Researcher: The target is an AlpA family phage regulatory protein from Phyllobacteriaceae: MQLKHNPPAAGNSNLAAPQSQSTTFLQARQVRDRYNVSDMTIWRWLREQDFPQPVYIGRLRFWRLSDIEEWEARQASKGAA

The starting binder is an antibody Fv: VH: QVQLQESGPGLVKPSETLSLTCTVSGFSLINSMIHWVRQAPGKGLEWLGVINGEEDTTYNTPFTSRLTISVDTSKNQFSLKLSSVTAADTAVYYCARDSLKEYIHWGQGTLVTVSS VL: EIVLTQSPDFQSVTPKEKVTITCRASQSVGKLLHWYQQKPDQSPKLLIKHASTLVSGIPSRFSGSGSGTDFTLTINSLEAEDAATYYCQQGGSNVYTFGQGTKLEIK

How does it sit?

Modeller: With each chain numbered sequentially, heavy-chain CDR2 meets target Asp39, Arg32, Arg59 and Arg61, while its CDR1 reaches target Tyr56. Heavy-chain CDR3 and the light chain cover the target's helical Met40, Trp43, Arg44 and Arg47. All structures, gains, losses and ties here are computed estimates, not measurements. Each trial alters the best design so far, the template, and is judged against it.

Researcher: Heavy-chain Met33 rests against target Asp39, Met40 and Trp43; light-chain Asn94 hydrogen-bonds to target Ser38 and Thr41. Is Met33 to Leu with Asn94 to Leu an improvement?

Modeller: No, a predicted regression. No reliable pose emerges, though leucine's side chain cannot supply those hydrogen bonds.

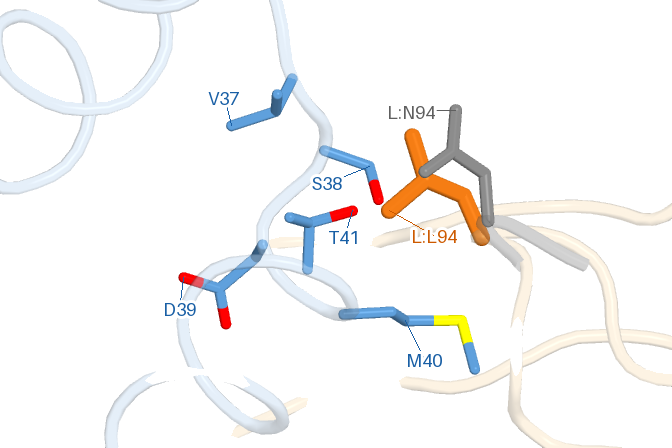
Light-chain Asn94 to Leu is overlaid on the earlier pose near target Ser38 and Thr41, with the old side chain gray, the new orange and the target blue. The close-ups each come from a single predicted structure, whose polar contacts are dashed; the text follows the consensus of the predictions, so the two can differ.

Researcher: Heavy-chain Glu55 forms a salt bridge with target Arg59. Briefly, what should Glu55 to Ile with light-chain Asn94 to Phe do?

Modeller: They are expected to diminish binding. The pose is uncertain, but both replace polar contacts with hydrophobic groups, a plausible cost.

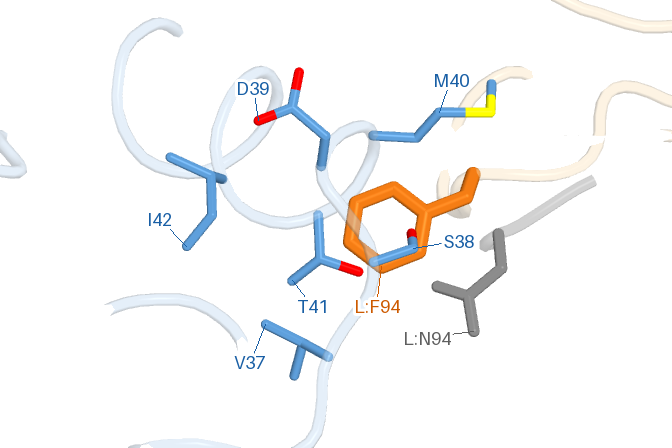
Light-chain Asn94 to Phe is overlaid near target Ser38 and Thr41.

Researcher: Heavy-chain Ile30 touches target Tyr56 and Arg59, and heavy-chain Gly53's backbone hydrogen-bonds to that arginine. Do Ile30 to Val and Gly53 to Leu leave binding unchanged?

Modeller: No, predicted binding goes up, and both enter the template. Val30 keeps the Tyr56 contact, while Leu53 lies against Arg59, perhaps burying more surface. Light-chain Ser93 also gains a backbone hydrogen bond to target Arg44.

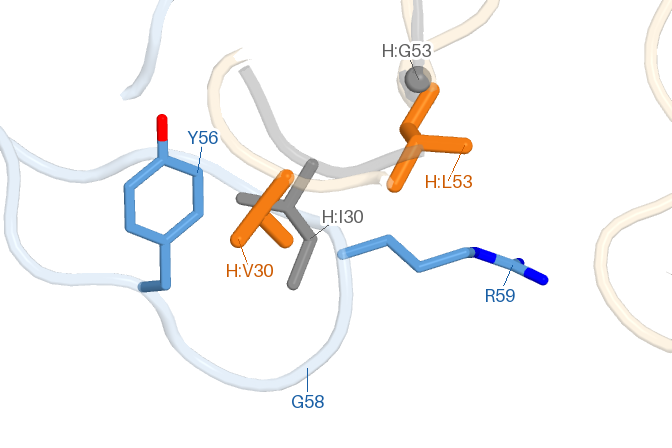
Heavy-chain Ile30 to Val and Gly53 to Leu appear with target Tyr56 and Arg59.

Researcher: Heavy-chain Asn52 hydrogen-bonds to target Asp39, and light-chain Asn94 now to target Ser38 and Arg44. What is expected of Asn52 to Arg with Asn94 to Glu?

Modeller: Probably diminished binding. Glu94 pairs with Arg44, but Arg52 loses the Asp39 bond and approaches target Arg61, where repulsion may outweigh that gain.

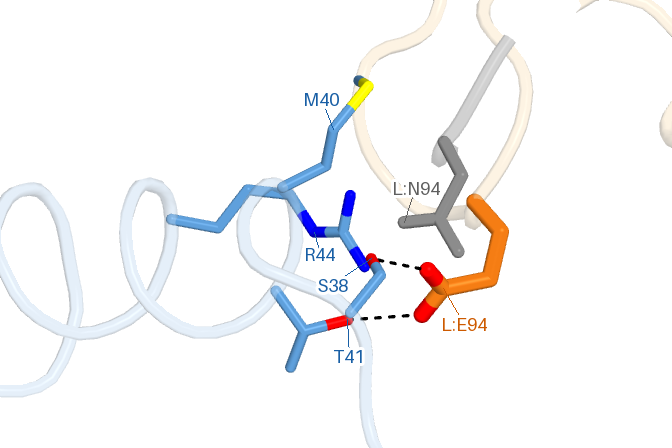
Light-chain Asn94 to Glu appears with target Ser38 and Arg44.

Researcher: Heavy-chain Leu100 nestles against target Trp43 and Leu46; light-chain Gly91 grazes target Arg44. Up, down or flat after Leu100 to Tyr and Gly91 to Glu?

Modeller: Down, as modelled. Glu91 gains a salt bridge to Arg44, but Tyr100 trades Leu46 for target Arg47, and contacts elsewhere disappear, suggesting a disturbed fit.

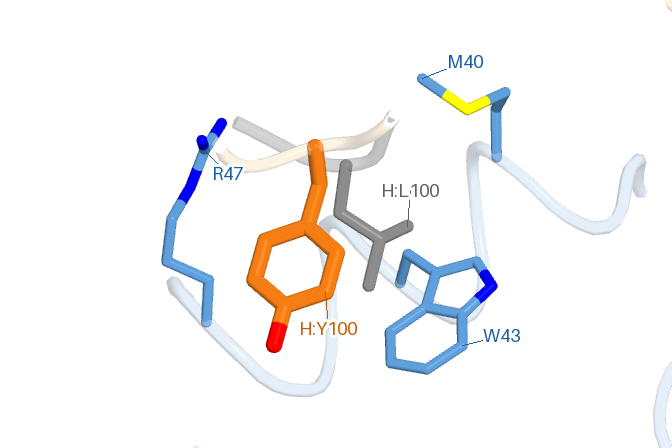
Heavy-chain Leu100 to Tyr appears with target Trp43 and Arg47.

Researcher: Returning to those contacts with target Asp39, Trp43 and Leu46, how well does it bind after heavy-chain Asn52 to Trp and Leu100 to Asp?

Modeller: Less well, by prediction. Trp52 lies against Asp39 without the hydrogen bond, and Asp100 keeps only Trp43. Charge probably suits that hydrophobic patch poorly.

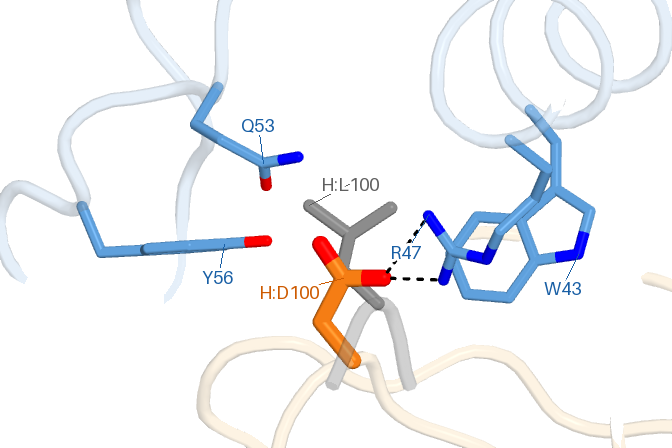
Heavy-chain Leu100 to Asp appears with target Trp43 and Arg47.

Researcher: Heavy-chain Val50 touches target Met40. Does Val50 to Tyr with heavy-chain Leu100 to Thr improve binding?

Modeller: No, a computed regression. Both keep their partners, but packing elsewhere against target Asp39, Met40 and Glu48 is lost, possibly because the bulkier tyrosine shifts the fit.

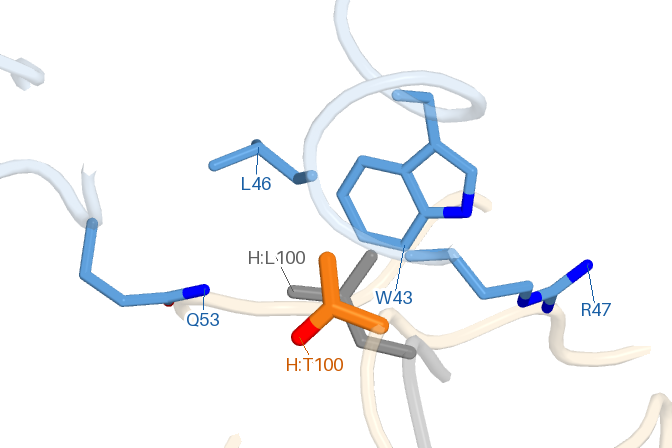
Heavy-chain Leu100 to Thr appears with target Trp43 and Leu46.

Researcher: Heavy-chain Asp98 forms a salt bridge with target Arg47; light-chain Tyr96 leans on target Met40. What effect should Asp98 to His and Tyr96 to Lys have?

Modeller: They are expected to diminish binding greatly. There is no trustworthy pose; losing an acid and adding a base near target arginines could be responsible.

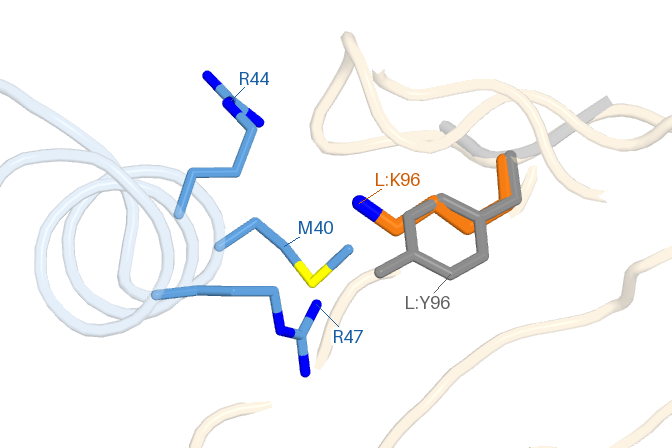
Light-chain Tyr96 to Lys is overlaid near target Met40, Arg44 and Arg47.

Researcher: Heavy-chain Ser32 skims target Trp43; light-chain His50 touches target Arg47 and hydrogen-bonds to target Glu48. Do Ser32 to Tyr and His50 to Tyr leave binding unchanged?

Modeller: Yes, about unchanged in the prediction, so the template stays. Both tyrosines make only glancing contact, and several interactions vanish. The contacts do not explain the tie.

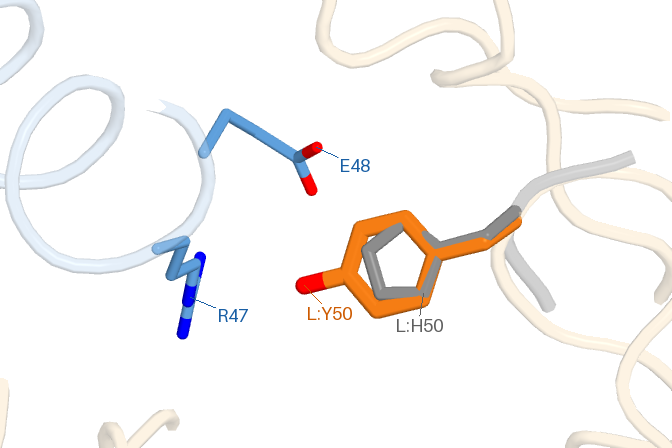
Light-chain His50 to Tyr appears with target Arg47 and Glu48.

Researcher: Light-chain Gly92 hardly reaches target Arg44. What is expected of Gly92 to Ala with heavy-chain Leu100 to Val, on the hydrophobic patch?

Modeller: Probably diminished binding. Ala92 gains a backbone hydrogen bond to Arg44, and Val100 touches target Trp43, Leu46 and Arg47. Heavy-chain Thr58 leaves target Met40, but the cause remains unclear.

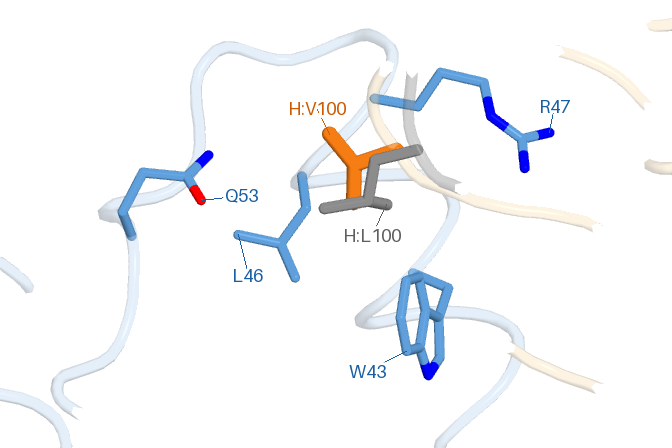
Heavy-chain Leu100 to Val appears with target Trp43, Leu46 and Arg47.

Researcher: Up, down or flat after heavy-chain Asp98 to Gln and Leu100 to Met, at the target's Arg47 bridge and that same patch?

Modeller: Predicted sharply down, with no dependable pose. Neutral glutamine cannot keep the salt bridge, a likely contributor.

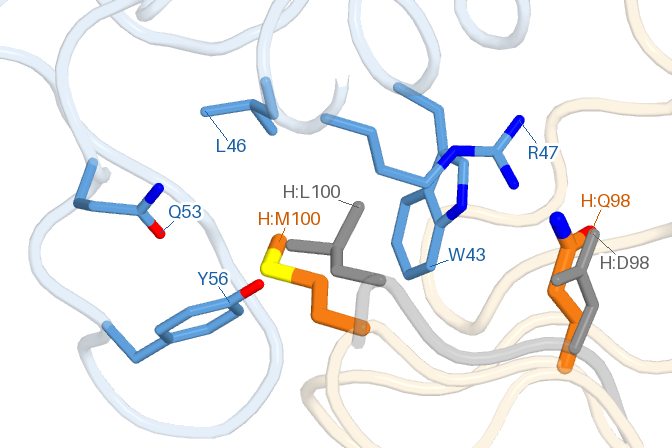
Heavy-chain Asp98 to Gln and Leu100 to Met appear with target Trp43 and Arg47.

Researcher: Heavy-chain Leu53 and Asp98 meet target Arg59 and Arg47 respectively. How well does it bind after Leu53 to Lys and Asp98 to Tyr?

Modeller: Far less well, by prediction. The geometry is unresolved, but both changes make the binder more positive, presumably unfavorable opposite arginines.

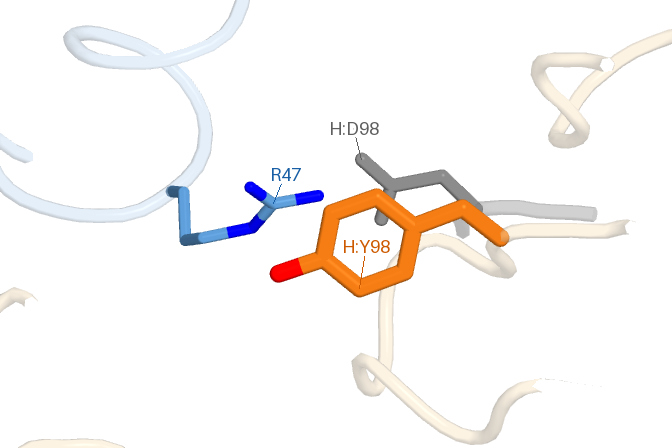
Heavy-chain Asp98 to Tyr is overlaid near target Arg47.

Researcher: Heavy-chain Met33 now touches target Met40 and Trp43; light-chain Gly91 grazes target Arg44. Is Met33 to Gln with Gly91 to Thr an improvement?

Modeller: Yes, a predicted improvement, and both join the template. Gln33 lies against Trp43 and hydrogen-bonds to it, while Thr91 still scarcely reaches Arg44. The new bond may help, though neither change is tested alone.

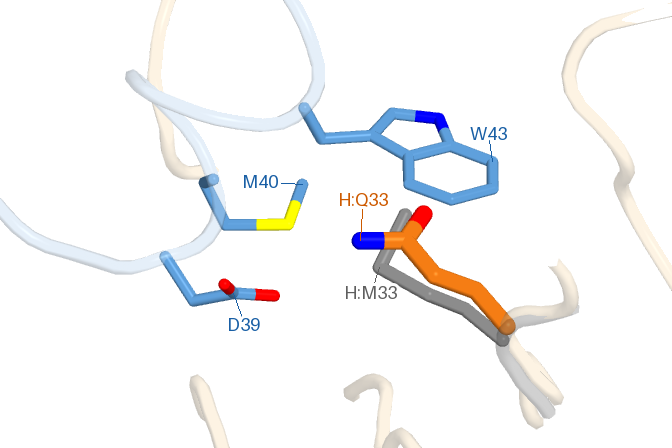
Heavy-chain Met33 to Gln appears with target Met40 and Trp43.

Researcher: Heavy-chain Val30 touches target Tyr56; light-chain Asn94 hydrogen-bonds to target Ser38, Thr41 and Arg44. What is expected of Val30 to Tyr with Asn94 to Asp?

Modeller: Probably improved binding, and this becomes the template. Tyr30 keeps Tyr56 and hydrogen-bonds to target Gly58's backbone. Asp94 retains the Ser38 bond and forms a salt bridge with Arg44. Longer reach and complementary charge may both contribute.

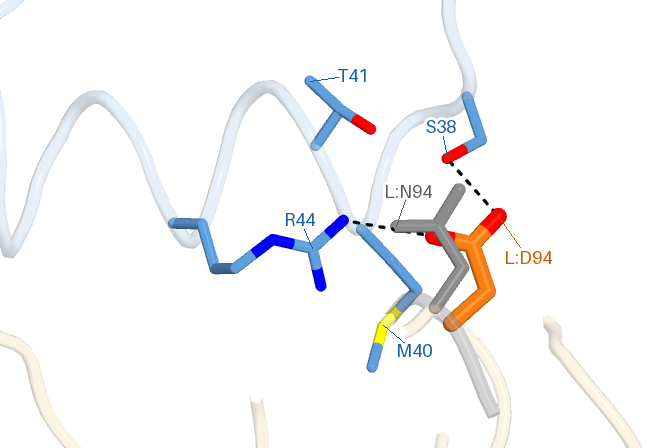
Light-chain Asn94 to Asp appears with target Ser38 and Arg44.

Researcher: Heavy-chain Glu55 and light-chain Asp94 pair with target Arg59 and Arg44 respectively. Up, down or flat after Glu55 to Trp and Asp94 to His?

Modeller: Steeply down, as computed. No convincing pose results; removing the acids of both salt bridges is a likely reason.

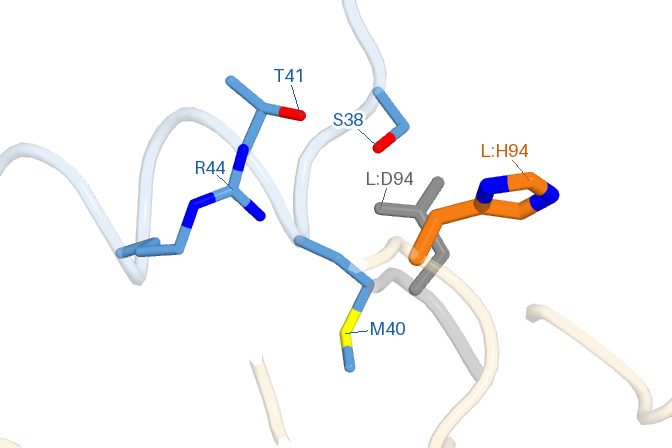
Light-chain Asp94 to His appears with target Ser38 and Arg44.

Researcher: Heavy-chain Glu54 touches target Leu60 and holds target Arg61 by both charge and backbone; heavy-chain Ser99 brushes target Trp43 and Arg47. What should Glu54 to Phe and Ser99 to Phe do?

Modeller: They are expected to diminish binding greatly. Placement is uncertain, but phenylalanine cannot reproduce glutamate's polar grip, which probably matters.

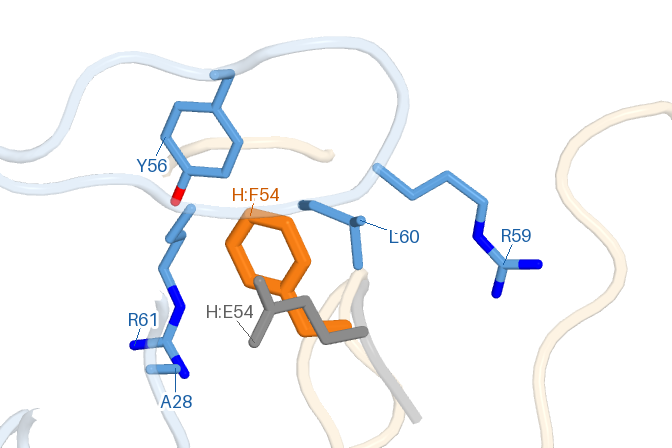
Heavy-chain Glu54 to Phe is overlaid near target Leu60 and Arg61.

Researcher: Do heavy-chain Glu54 to Val and Glu55 to Trp, replacing the partners of target Arg61 and Arg59, leave binding unchanged?

Modeller: No, predicted binding falls a long way. Without a reliable pose, I can only infer that this basic stretch favors acidic partners.

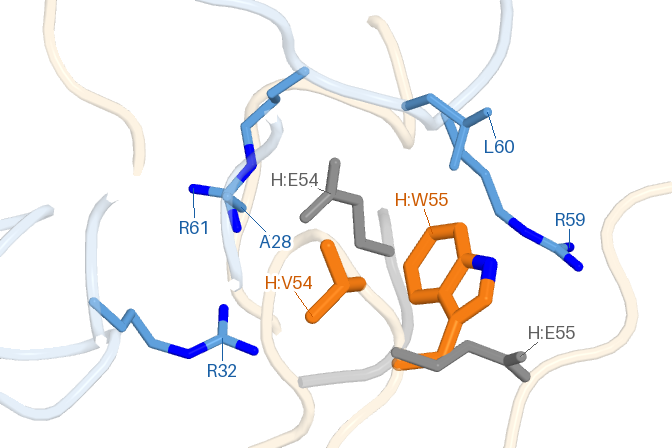
Heavy-chain Glu54 to Val and Glu55 to Trp appear with target Arg59 and Arg61.

Researcher: Heavy-chain Tyr30 and Asn31 hydrogen-bond to target Gly58 and Tyr56 respectively. How well does it bind after Tyr30 to Ile and Asn31 to Gly?

Modeller: About as well, by prediction, so the template stays. Ile30 rests on Tyr56 and Gly31 hardly touches it. Those hydrogen bonds disappear, as does heavy-chain Glu55's salt bridge, leaving the tie unexplained.

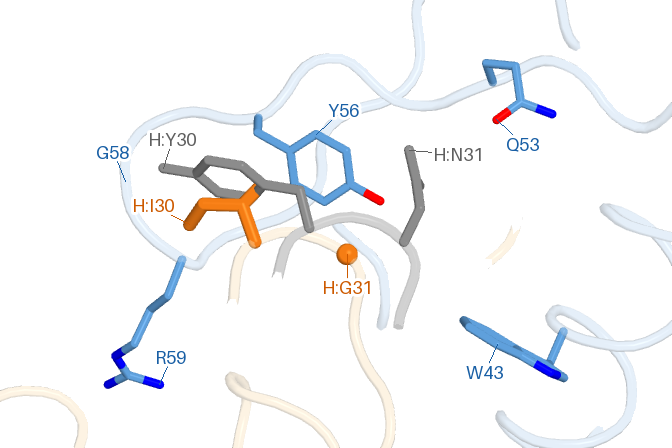
Heavy-chain Tyr30 to Ile and Asn31 to Gly appear with target Tyr56 and Gly58.

Researcher: Which design ranks best overall?

Modeller: The template carrying heavy-chain Tyr30, Gln33 and Leu53 with light-chain Thr91 and Asp94: VH: QVQLQESGPGLVKPSETLSLTCTVSGFSLYNSQIHWVRQAPGKGLEWLGVINLEEDTTYNTPFTSRLTISVDTSKNQFSLKLSSVTAADTAVYYCARDSLKEYIHWGQGTLVTVSS VL: EIVLTQSPDFQSVTPKEKVTITCRASQSVGKLLHWYQQKPDQSPKLLIKHASTLVSGIPSRFSGSGSGTDFTLTINSLEAEDAATYYCQQTGSDVYTFGQGTKLEIK

It has a confidently modelled interface and is predicted to bind far better than the start.

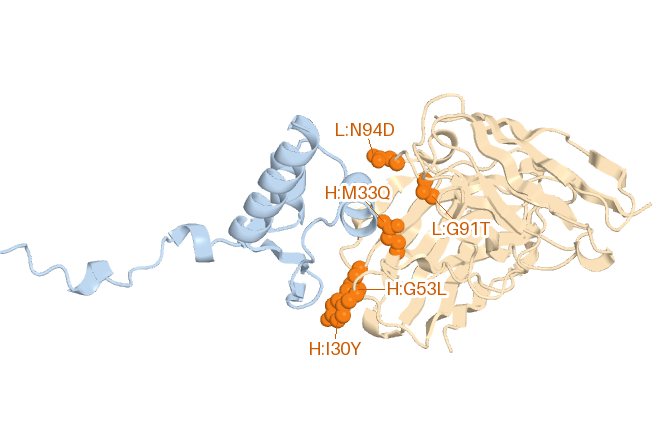
The final complex shows the target pale blue, the binder pale orange and side chains differing from the start as orange spheres.

Researcher: What does this target want from a binder?

Modeller: The predictions favor acids facing its arginines: heavy-chain Glu54, Glu55 and Asp98 opposite target Arg61, Arg59 and Arg47, and light-chain Asp94 opposite target Arg44. Around them, they favor heavy-chain Leu100 on target Trp43 and Leu46, heavy-chain Leu53 along target Arg59, and the amides of heavy-chain Gln33 and Asn52 bonding to target Trp43 and Asp39. Heavy-chain positions 30 to 32 seem more tolerant.

Since changes come in pairs, individual roles remain inferences. The predictions argue against removing those acids, adding positive charge near the arginines or replacing heavy-chain Leu100, and an extra salt bridge need not help when neighboring contacts suffer.